# Ranking minibinder variants against a Halomonas DUF2267 protein

The target is a DUF2267 domain-containing protein from Halomonas.

Target sequence: MSDTGLDVFHKTLQKTHIWLDELMQERPNCSKQEAWHTLCATLRTLRDKLPADLAAHFAAQLPLLLRGAFYEQYDPAQQPMPLRSQEEFLQQVQSTPGMIERVDADTVSAVLRVVSRQVDPGLTDKLRQALSEETRSLWAA

Starting binder sequence: SAEAAEDAAILRDLIALGERTLRVMEKKAASGGALDVLKTLIGEFQLIGENEQNPELKERIKILYDKIVALYEQYKRELAQ

The two are predicted to dock like this:
């Protein structure tokens, strides 16, 4: 196997570690396990809040491992979820299966900043504009 | 060997991730976002399948890859009409 499945595996692991390391650098008291859980839960909440086609454009820019996590337990009948407030968004993050930690709003906001750094700026602008004004404030700071 | 078994398990996990994403795309209407995902999967699974020595995994990767390409071409035609 040359330029192989192991290269793709190592690349998706490397990119996933970059996302986690950036999150933990912004949230140094966040364990790697909590960082992973919050990352996945926030991405899945975005998945369900966004229009389905925009969410797919976003998924195309995720590393393979995160794209798999993004589409875990996906039910398009729920999309787009009417999450109008910051509190509703955070409550949805908390409700995601596997989110055993108490959701920290500052950590959710940190995830969204990592998205802005890792994903094409034009796409992140569209993602932010697809959110309600109150929900968008999680991503402004 | 233990190393070869570990590599095969990793590959099975990657294939399963691709299969999950493909099933999501199969349930969607043709769209620009679906095309972006399928195009990305084509590139990823072309590389994953390249020079694979395990005949079971090679066949499974080929089946997945062919389905991804078929759906991509189908959606591309639907959007062109």
């Amino acid at each position: 196997m040359s330029d192989t499945g192991l290269d793709v595996f190592h690349k998706t692991l490397q990119k996933t570690h970059i996302w986690l390391d950036e999150l933990m650098q912004e949230r140094p008291n966040c364990s790697k396990q909590e960082a992973w859980h919050t990352l996945c839960a926030t991405l899945r909440t975005l998945r369900d809040k966004l229009p389905a086609d925009l969410a797919a454009h976003f998924a195309a820019q995720l590393p393979l491992l995160l794209r798999g996590a993004f589409y875990e337990q996906y039910d398009p009948a729920q999309q787009p979820m009417p999450l109008r407030s910051q509190e509703e968004f955070l409550q949805q993050v908390q409700s995601t299966p596997g989110m055993i930690e108490r959701v920290d709003a500052d950590t959710v906001s940190a995830v969204l900043r990592v998205v802005s750094r890792q994903v094409d700026p034009g796409l992140t602008d569209k993602l932010r504009q697809a959110l309600s004004e109150e929900t968008r404030s999680l991503w402004a700071a | 060997s233990a190393e070869a078994a570990e590599d095969a398990a990793i590959l099975r996990d990657l294939i399963a991730l691709g299969e999950r994403t493909l099933r999501v795309m199969e349930k969607k209407a043709a769209s620009g976002g679906a095309l972006d995902v399928l195009k990305t999967l084509i590139g990823e699974f072309q590389l994953i399948g390249e020079n694979e020595q395990n005949p079971e995994l090679k066949e499974r990767i080929k089946i997945l890859y062919d389905k991804i390409v078929a759906l991509y071409e189908q959606y591309k035609r639907e959007l062109a009409q």

All structures and binding changes described here are computational predictions, not experimental observations.

Candidate 1. Should R20->Y, in the binder's first helix, be considered a gain-of-binding variant? Prediction: No, it is expected to lose binding, so the starting design remains the baseline. R20 hydrogen-bonds to the backbone of target G68 and rests against target Y71 and E72. Tyrosine keeps that packing but bonds to the backbone of target Y71 and Q73 instead, while binder D7, L11 and I48 lose contacts around target G5 and L6. A rigid ring may fit here only at a cost to the rest of the interface.

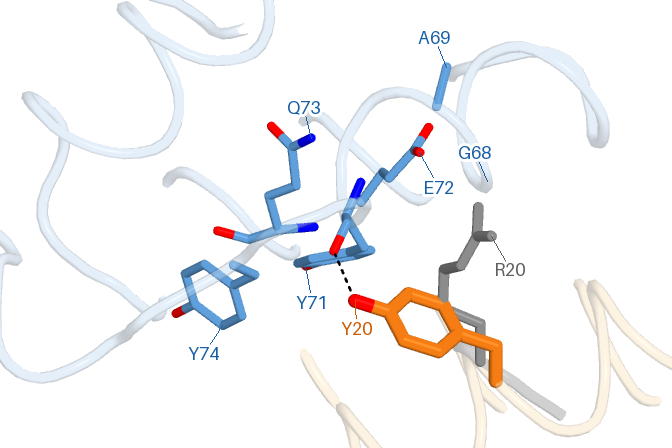
R20->Y near target G68, Y71, E72 and Q73, with the old side chain gray, the new one orange and target residues blue. Each close-up shows one of several predicted models, with close polar atoms joined by dashes; some don't hold up in repeat predictions, and the text doesn't count them.

Candidate 2. Would one anticipate the L14->F variant to bind the target less well than the baseline? Prediction: Yes, much weaker binding is anticipated. L14, on the binder's first helix, sits against target F9. With phenylalanine there, the binder cannot be placed reliably on the target. Both side chains are hydrophobic, so the likely problem is the ring's size and shape.

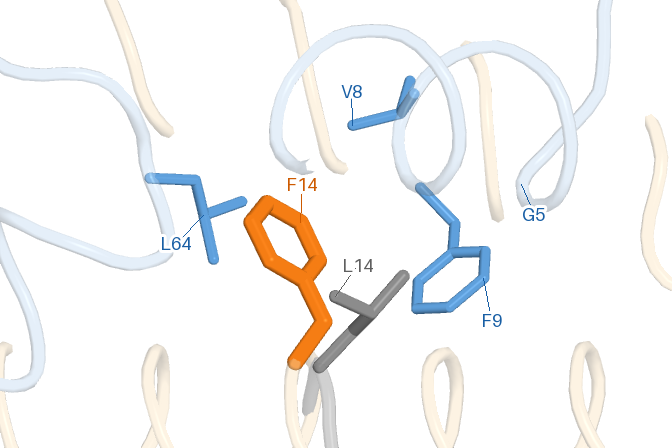
L14->F overlaid on the baseline pose, near target V8, F9 and L64.

Candidate 3. Is D36->L a gain-of-affinity mutation? Prediction: No, modelled affinity is about unchanged, and the baseline stays. D36, on the binder's second helix, hydrogen-bonds to target H57. Leucine cannot form that bond, and it meets target Y71 in a different binding arrangement. The tie therefore says little about how leucine would suit the original site.

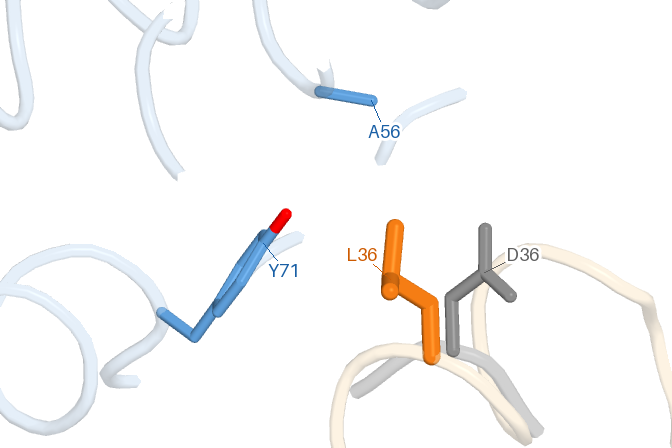
D36->L near target A56 and Y71, with the baseline binder overlaid on the candidate's pose.

Candidate 4. What is the verdict on G33->L: a help, a hindrance, or neither for binding? Prediction: A large hindrance, by the model's estimate. Near the start of the binder's second helix, G33 hydrogen-bonds through its backbone to target D53 and H57. The leucine variant docks differently, with the new side chain against target A52, Y74 and P76. The close backbone approach probably leaves little room for a bulky residue.

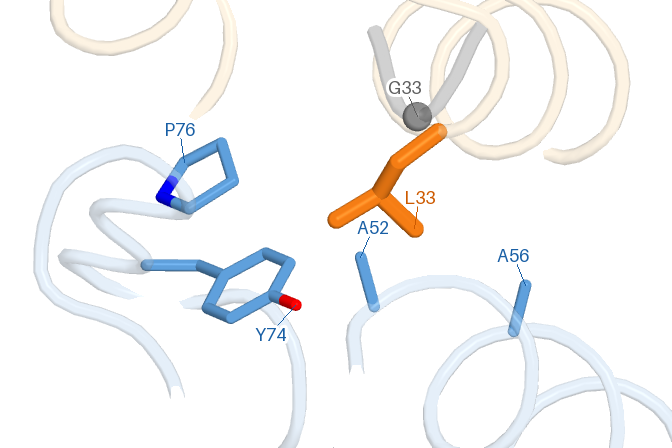
G33->L near target A52, Y74 and P76, with the baseline binder overlaid on the candidate's pose.

Candidate 5. Should D7->E be considered a gain-of-binding variant? Prediction: Yes, it is predicted to gain binding, and it becomes the baseline. D7, early in the binder's first helix, leans on target L6. Glutamate keeps the negative charge on a longer side chain, yet only grazes L6, and binder I48 loses its contact with target G5. These contacts do not explain the gain.

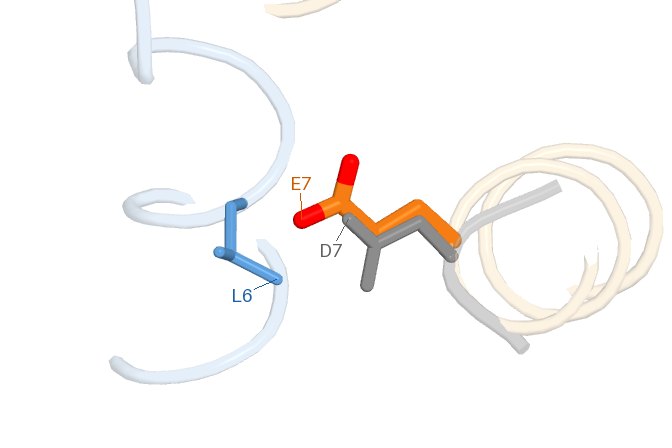
D7->E beside target L6.

Candidate 6. Would one anticipate E7->M to bind less well than the new baseline? Prediction: No, comparable binding is anticipated. Methionine settles against target L6, which glutamate only brushes, and binder R20 adds packing with target G68. Pairing two hydrophobic side chains looks attractive, but it brings no clear computed benefit here, and the binder keeps E7.

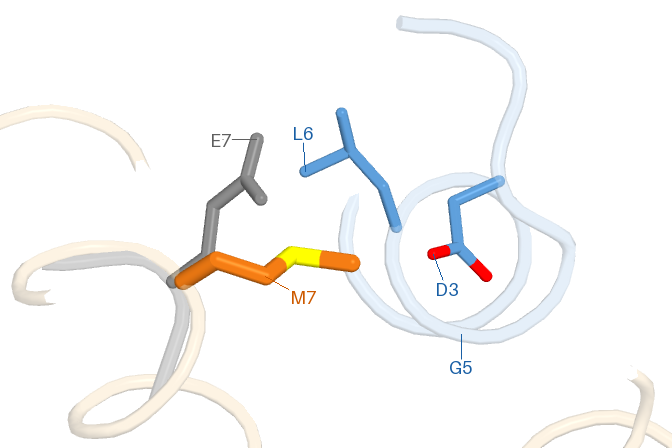
E7->M near target D3, G5 and L6.

Candidate 7. Is L17->F a gain-of-affinity mutation? Prediction: No, it sharply reduces predicted affinity. In the baseline, L17 on the binder's first helix lies against target L64, L65 and G68. The phenylalanine variant yields no dependable complex. A plausible reading is that the two proteins sit too close here to admit an aromatic ring.

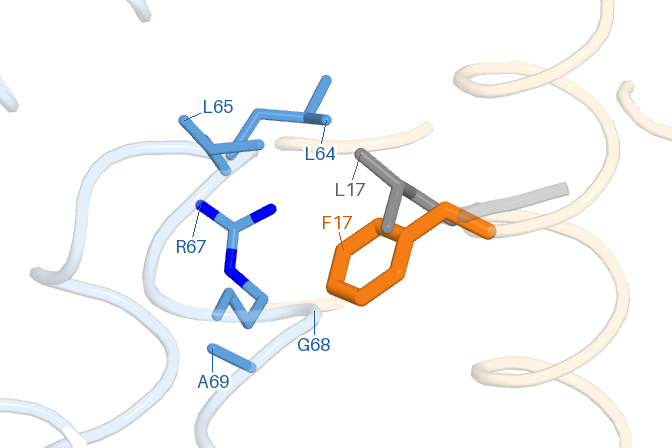
L17->F overlaid on the baseline pose, near target L64, L65 and G68.

Candidate 8. Is A5->E a help, a hindrance, or neither for binding the target? Prediction: Neither, really, as modelled. Position 5 is on the binder's first helix, and neither alanine nor glutamate makes lasting contact with the target. That probably explains why the added charge matters so little. The mutation is not carried forward.

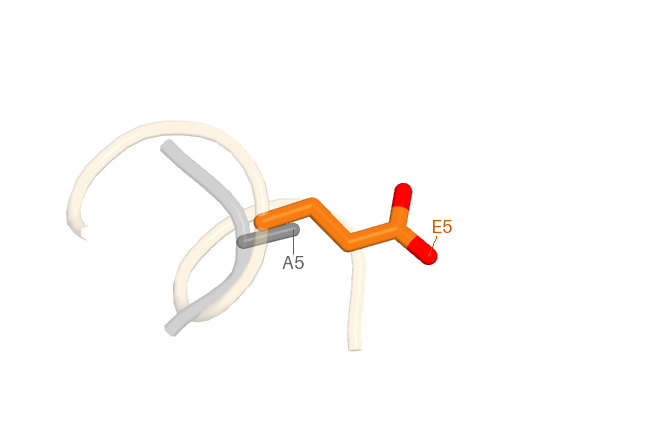
A5->E, with no target residue close enough to be drawn.

Candidate 9. Should D36->H count as a gain-of-binding variant? Prediction: No, a large loss of binding is expected. Histidine on the binder's second helix preserves aspartate's hydrogen bond to target H57 and adds contact with target A60, but the binder shifts. The contacts alone do not account for the loss. Nor does removing the negative charge, since leucine at this position ties with its own baseline, albeit in another pose.

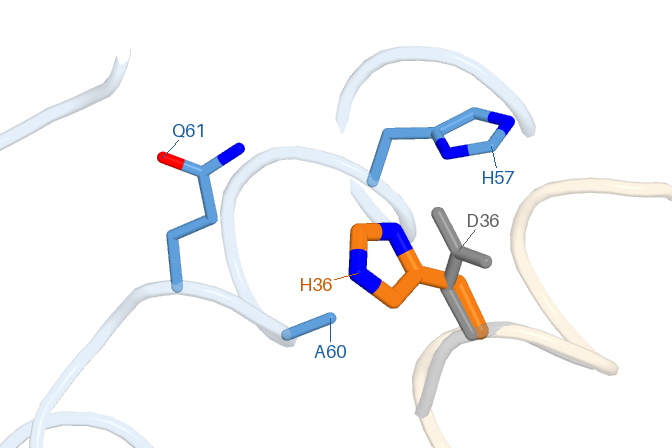
D36->H near target H57, A60 and Q61.

Candidate 10. Would one anticipate the V37->G variant to bind less well than the baseline? Prediction: Yes, far weaker binding is anticipated. V37, on the binder's second helix, nestles against target A56 and A60, and with glycine no convincing docking emerges. Glycine removes the hydrophobic side chain that covers these small residues and also tends to destabilize helices. Either effect could contribute.

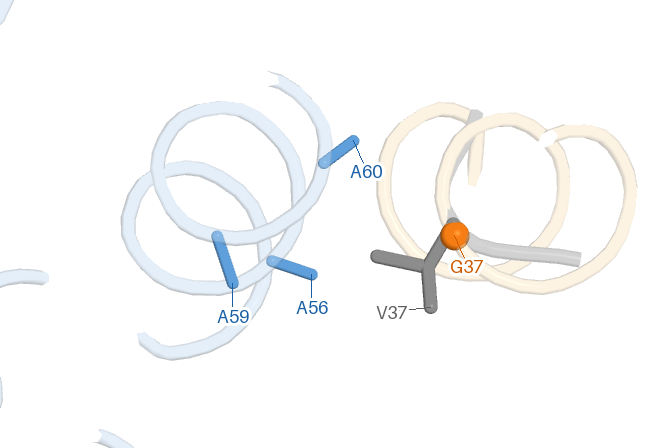
V37->G near target A56, A59 and A60.

Candidate 11. Is D13->L together with L17->A a gain-of-affinity change? Prediction: Yes, computed affinity improves, and both mutations enter the baseline. On the binder's first helix, D13 has no stable target contact, whereas leucine lightly touches target L65. Alanine at binder position 17 keeps target L64 but gives up L65 and G68. Meanwhile, binder E7, I10 and L14 gain contacts with target F9, L13 and T12, respectively. A smaller residue at 17 may let the helix settle closer, which would fit phenylalanine's poor result, but neither mutation is tested alone.

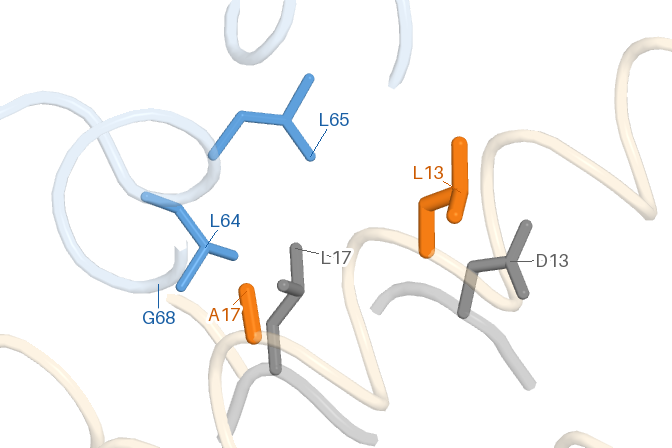
D13->L and L17->A near target L64, L65 and G68.

Candidate 12. What is the verdict on V24->F: a help, a hindrance, or neither? Prediction: Neither, with similar binding expected. V24, late in the binder's first helix, already touches target Y71 and Y74. Phenylalanine keeps both and reaches target P76, while binder L11 picks up target F9. This site seems to have room for a ring without rewarding it, so valine stays.

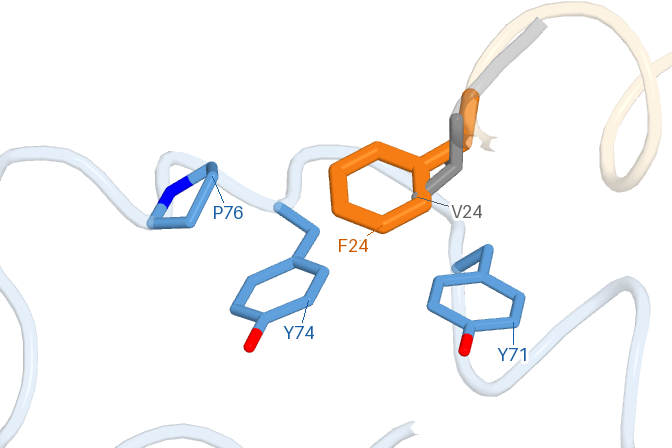
V24->F near target Y71, Y74 and P76.

Candidate 13. Should L14->W be considered a gain-of-binding variant? Prediction: No, it is predicted to lose a great deal of binding. Binder L14 now reaches from the first helix to target F9, T12, L64 and L65. Tryptophan leaves the binder without a trustworthy placement, as phenylalanine does. Together, the two results suggest a snug hydrophobic site that fits leucine but not larger rings.

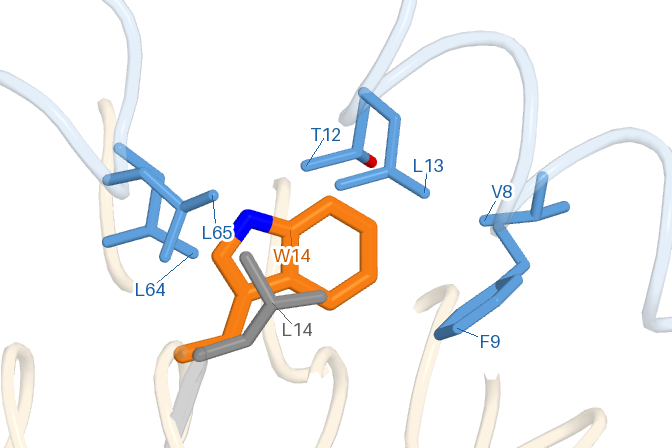
L14->W overlaid on the baseline pose, near target F9, T12, L64 and L65.

Candidate 14. Would one anticipate E44->R with L47->V to bind less well than the baseline? Prediction: Yes, much weaker binding is anticipated. On the binder's second helix, E44 forms a salt bridge with target R67, and L47 presses against target V8. The double mutant has no well-defined bound position. Arginine would set one positive charge against another, while valine is shorter than leucine and less suited to a helix. Their contributions cannot be separated here.

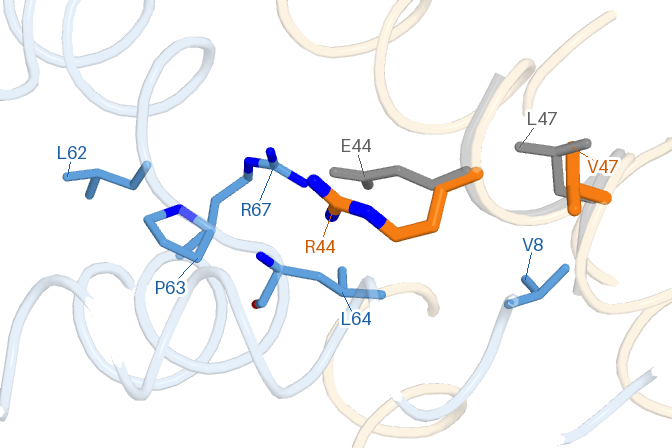
E44->R and L47->V overlaid on the baseline pose, near target V8, L64 and R67.

Candidate 15. Is G33->K combined with N51->H a gain-of-affinity change? Prediction: No, modelled affinity falls steeply. Along the binder's second helix, G33 makes its backbone bonds to target D53 and H57, and N51 touches target G5. With both replaced, the docking becomes uncertain. Lysine may crowd position 33, as leucine appears to, though the histidine could also be responsible.

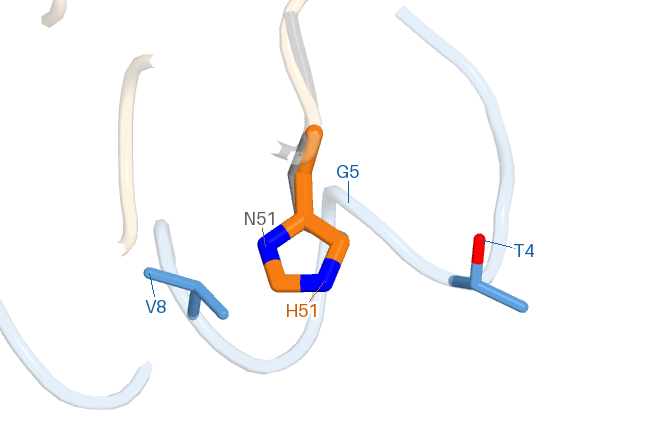
N51->H overlaid on the baseline pose, near target T4, G5 and V8.

Candidate 16. Is G32->E a help, a hindrance, or neither for binding the target? Prediction: A help, according to the model, and it joins the baseline. At the start of the binder's second helix, glycine and glutamate alike only skim target D53 and H57, though binder D36 gains contact with target A60. Direct contacts explain little. Glutamate often stabilizes the first turn of a helix, so it may steady this part of the binder.

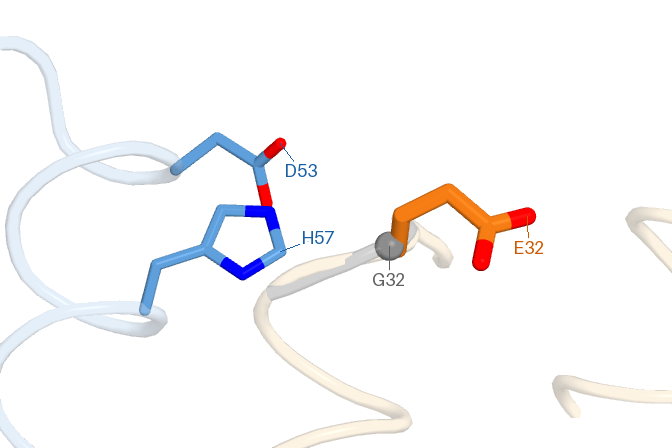
G32->E near target D53 and H57.

Candidate 17. Should R20->Y be considered a gain-of-binding variant on this updated baseline? Prediction: No, and this time the expected loss is large. R20 on the binder's first helix still bonds to the backbone of target G68 and lies along target Y71 and E72. With tyrosine, no reliable complex is found. Losses in two backgrounds suggest that arginine's flexible reach and hydrogen-bonding tip suit this site better than a ring.

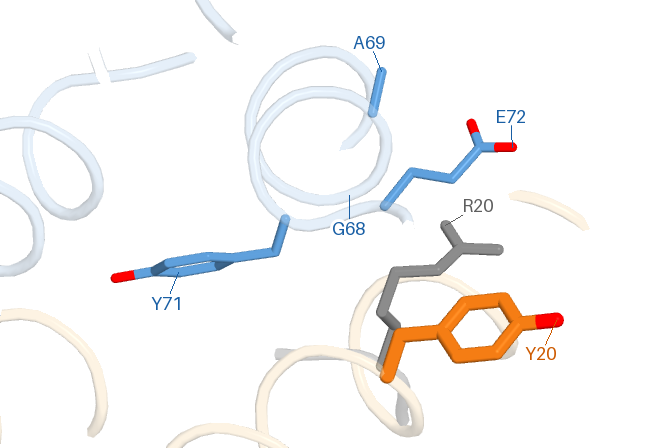
R20->Y overlaid on the baseline pose, near target G68, Y71 and E72.

Candidate 18. Would one anticipate the K27->V variant to bind less well than the baseline? Prediction: No, comparable binding is anticipated. At the end of the binder's first helix, neither lysine nor valine consistently engages the target. Binder L14 loses its contact with target T12, apparently at little cost. The baseline keeps lysine.

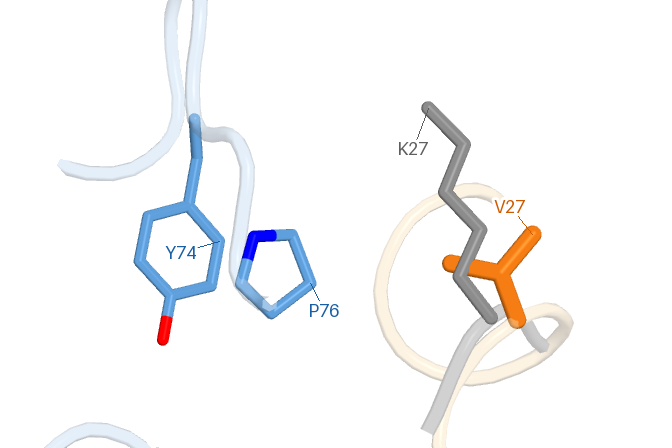
K27->V near target Y74 and P76.

Candidate 19. Is E7->K paired with L47->F a gain-of-affinity change? Prediction: No, it greatly reduces predicted affinity. E7 on the binder's first helix contacts target F9, and L47 on the second contacts target V8. The double mutant cannot be docked with any certainty. The charge reversal, crowding by the ring, or both could be at fault.

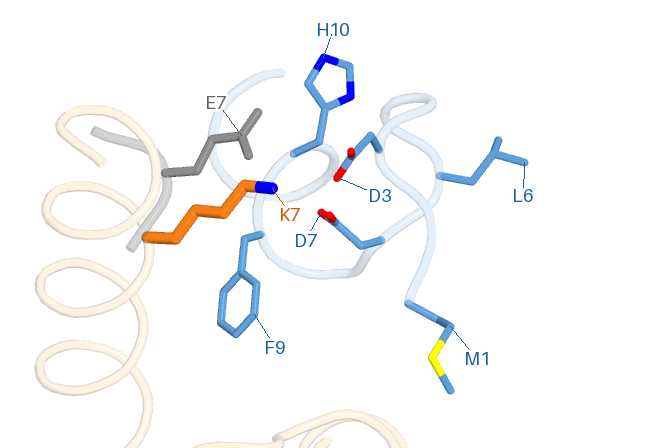
E7->K near target L6, F9 and H10.

The best design overall is candidate 16, which carries D7->E, D13->L, L17->A and G32->E. It is predicted to bind far better than the start, and its interface is modelled with confidence.

Final binder sequence: SAEAAEEAAILRLLIAAGERTLRVMEKKAASEGALDVLKTLIGEFQLIGENEQNPELKERIKILYDKIVALYEQYKRELAQ

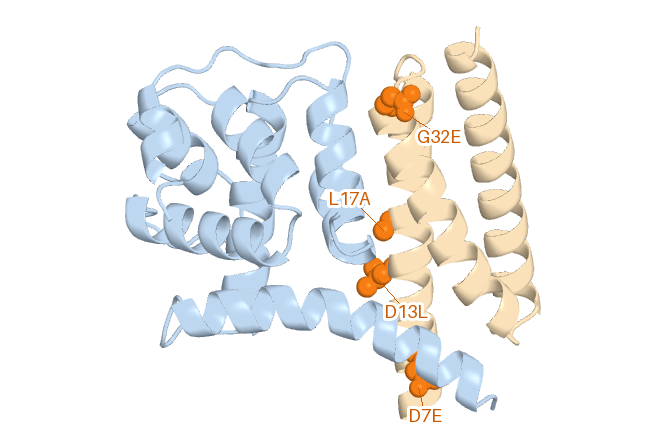
The whole final complex, with the target pale blue, the binder pale orange and side chains that differ from the start as orange spheres.

So what does this target want from a binder? The predictions favor two helices presenting a closely fitted hydrophobic face. On the first, binder I10 covers target F9 and L13, while binder L14 meets target T12, L64 and L65. A small alanine at binder position 17 is favored when paired with leucine at 13. On the second helix, binder V37 covers target A56 and A60, and binder F45 and L47 meet target L64 and V8, respectively. Binder T21, V24 and M25 gather around target Y71. Several of these roles rest on the modelled structure alone.

Around that face, the predictions favor specific polar partners: arginine at binder position 20 for the backbone of target G68, glycine at 33 for backbone bonds to target D53 and H57, and probably glutamate at 44 for target R67. Binder S31 and D36 add hydrogen bonds to target D53 and H57, respectively. Glutamates at binder positions 7 and 32 are also favored, for reasons the contacts leave unclear.

In the binder, the predictions argue against aromatic rings at 14, 17 and 20, bulk at 33, histidine at 36 and glycine at 37. Charge reversals at 7 and 44 and replacements at 47 and 51 deserve caution, although they appear only in double mutants. Extra contact alone, as with methionine at 7 or phenylalanine at 24, is not enough to improve predicted binding.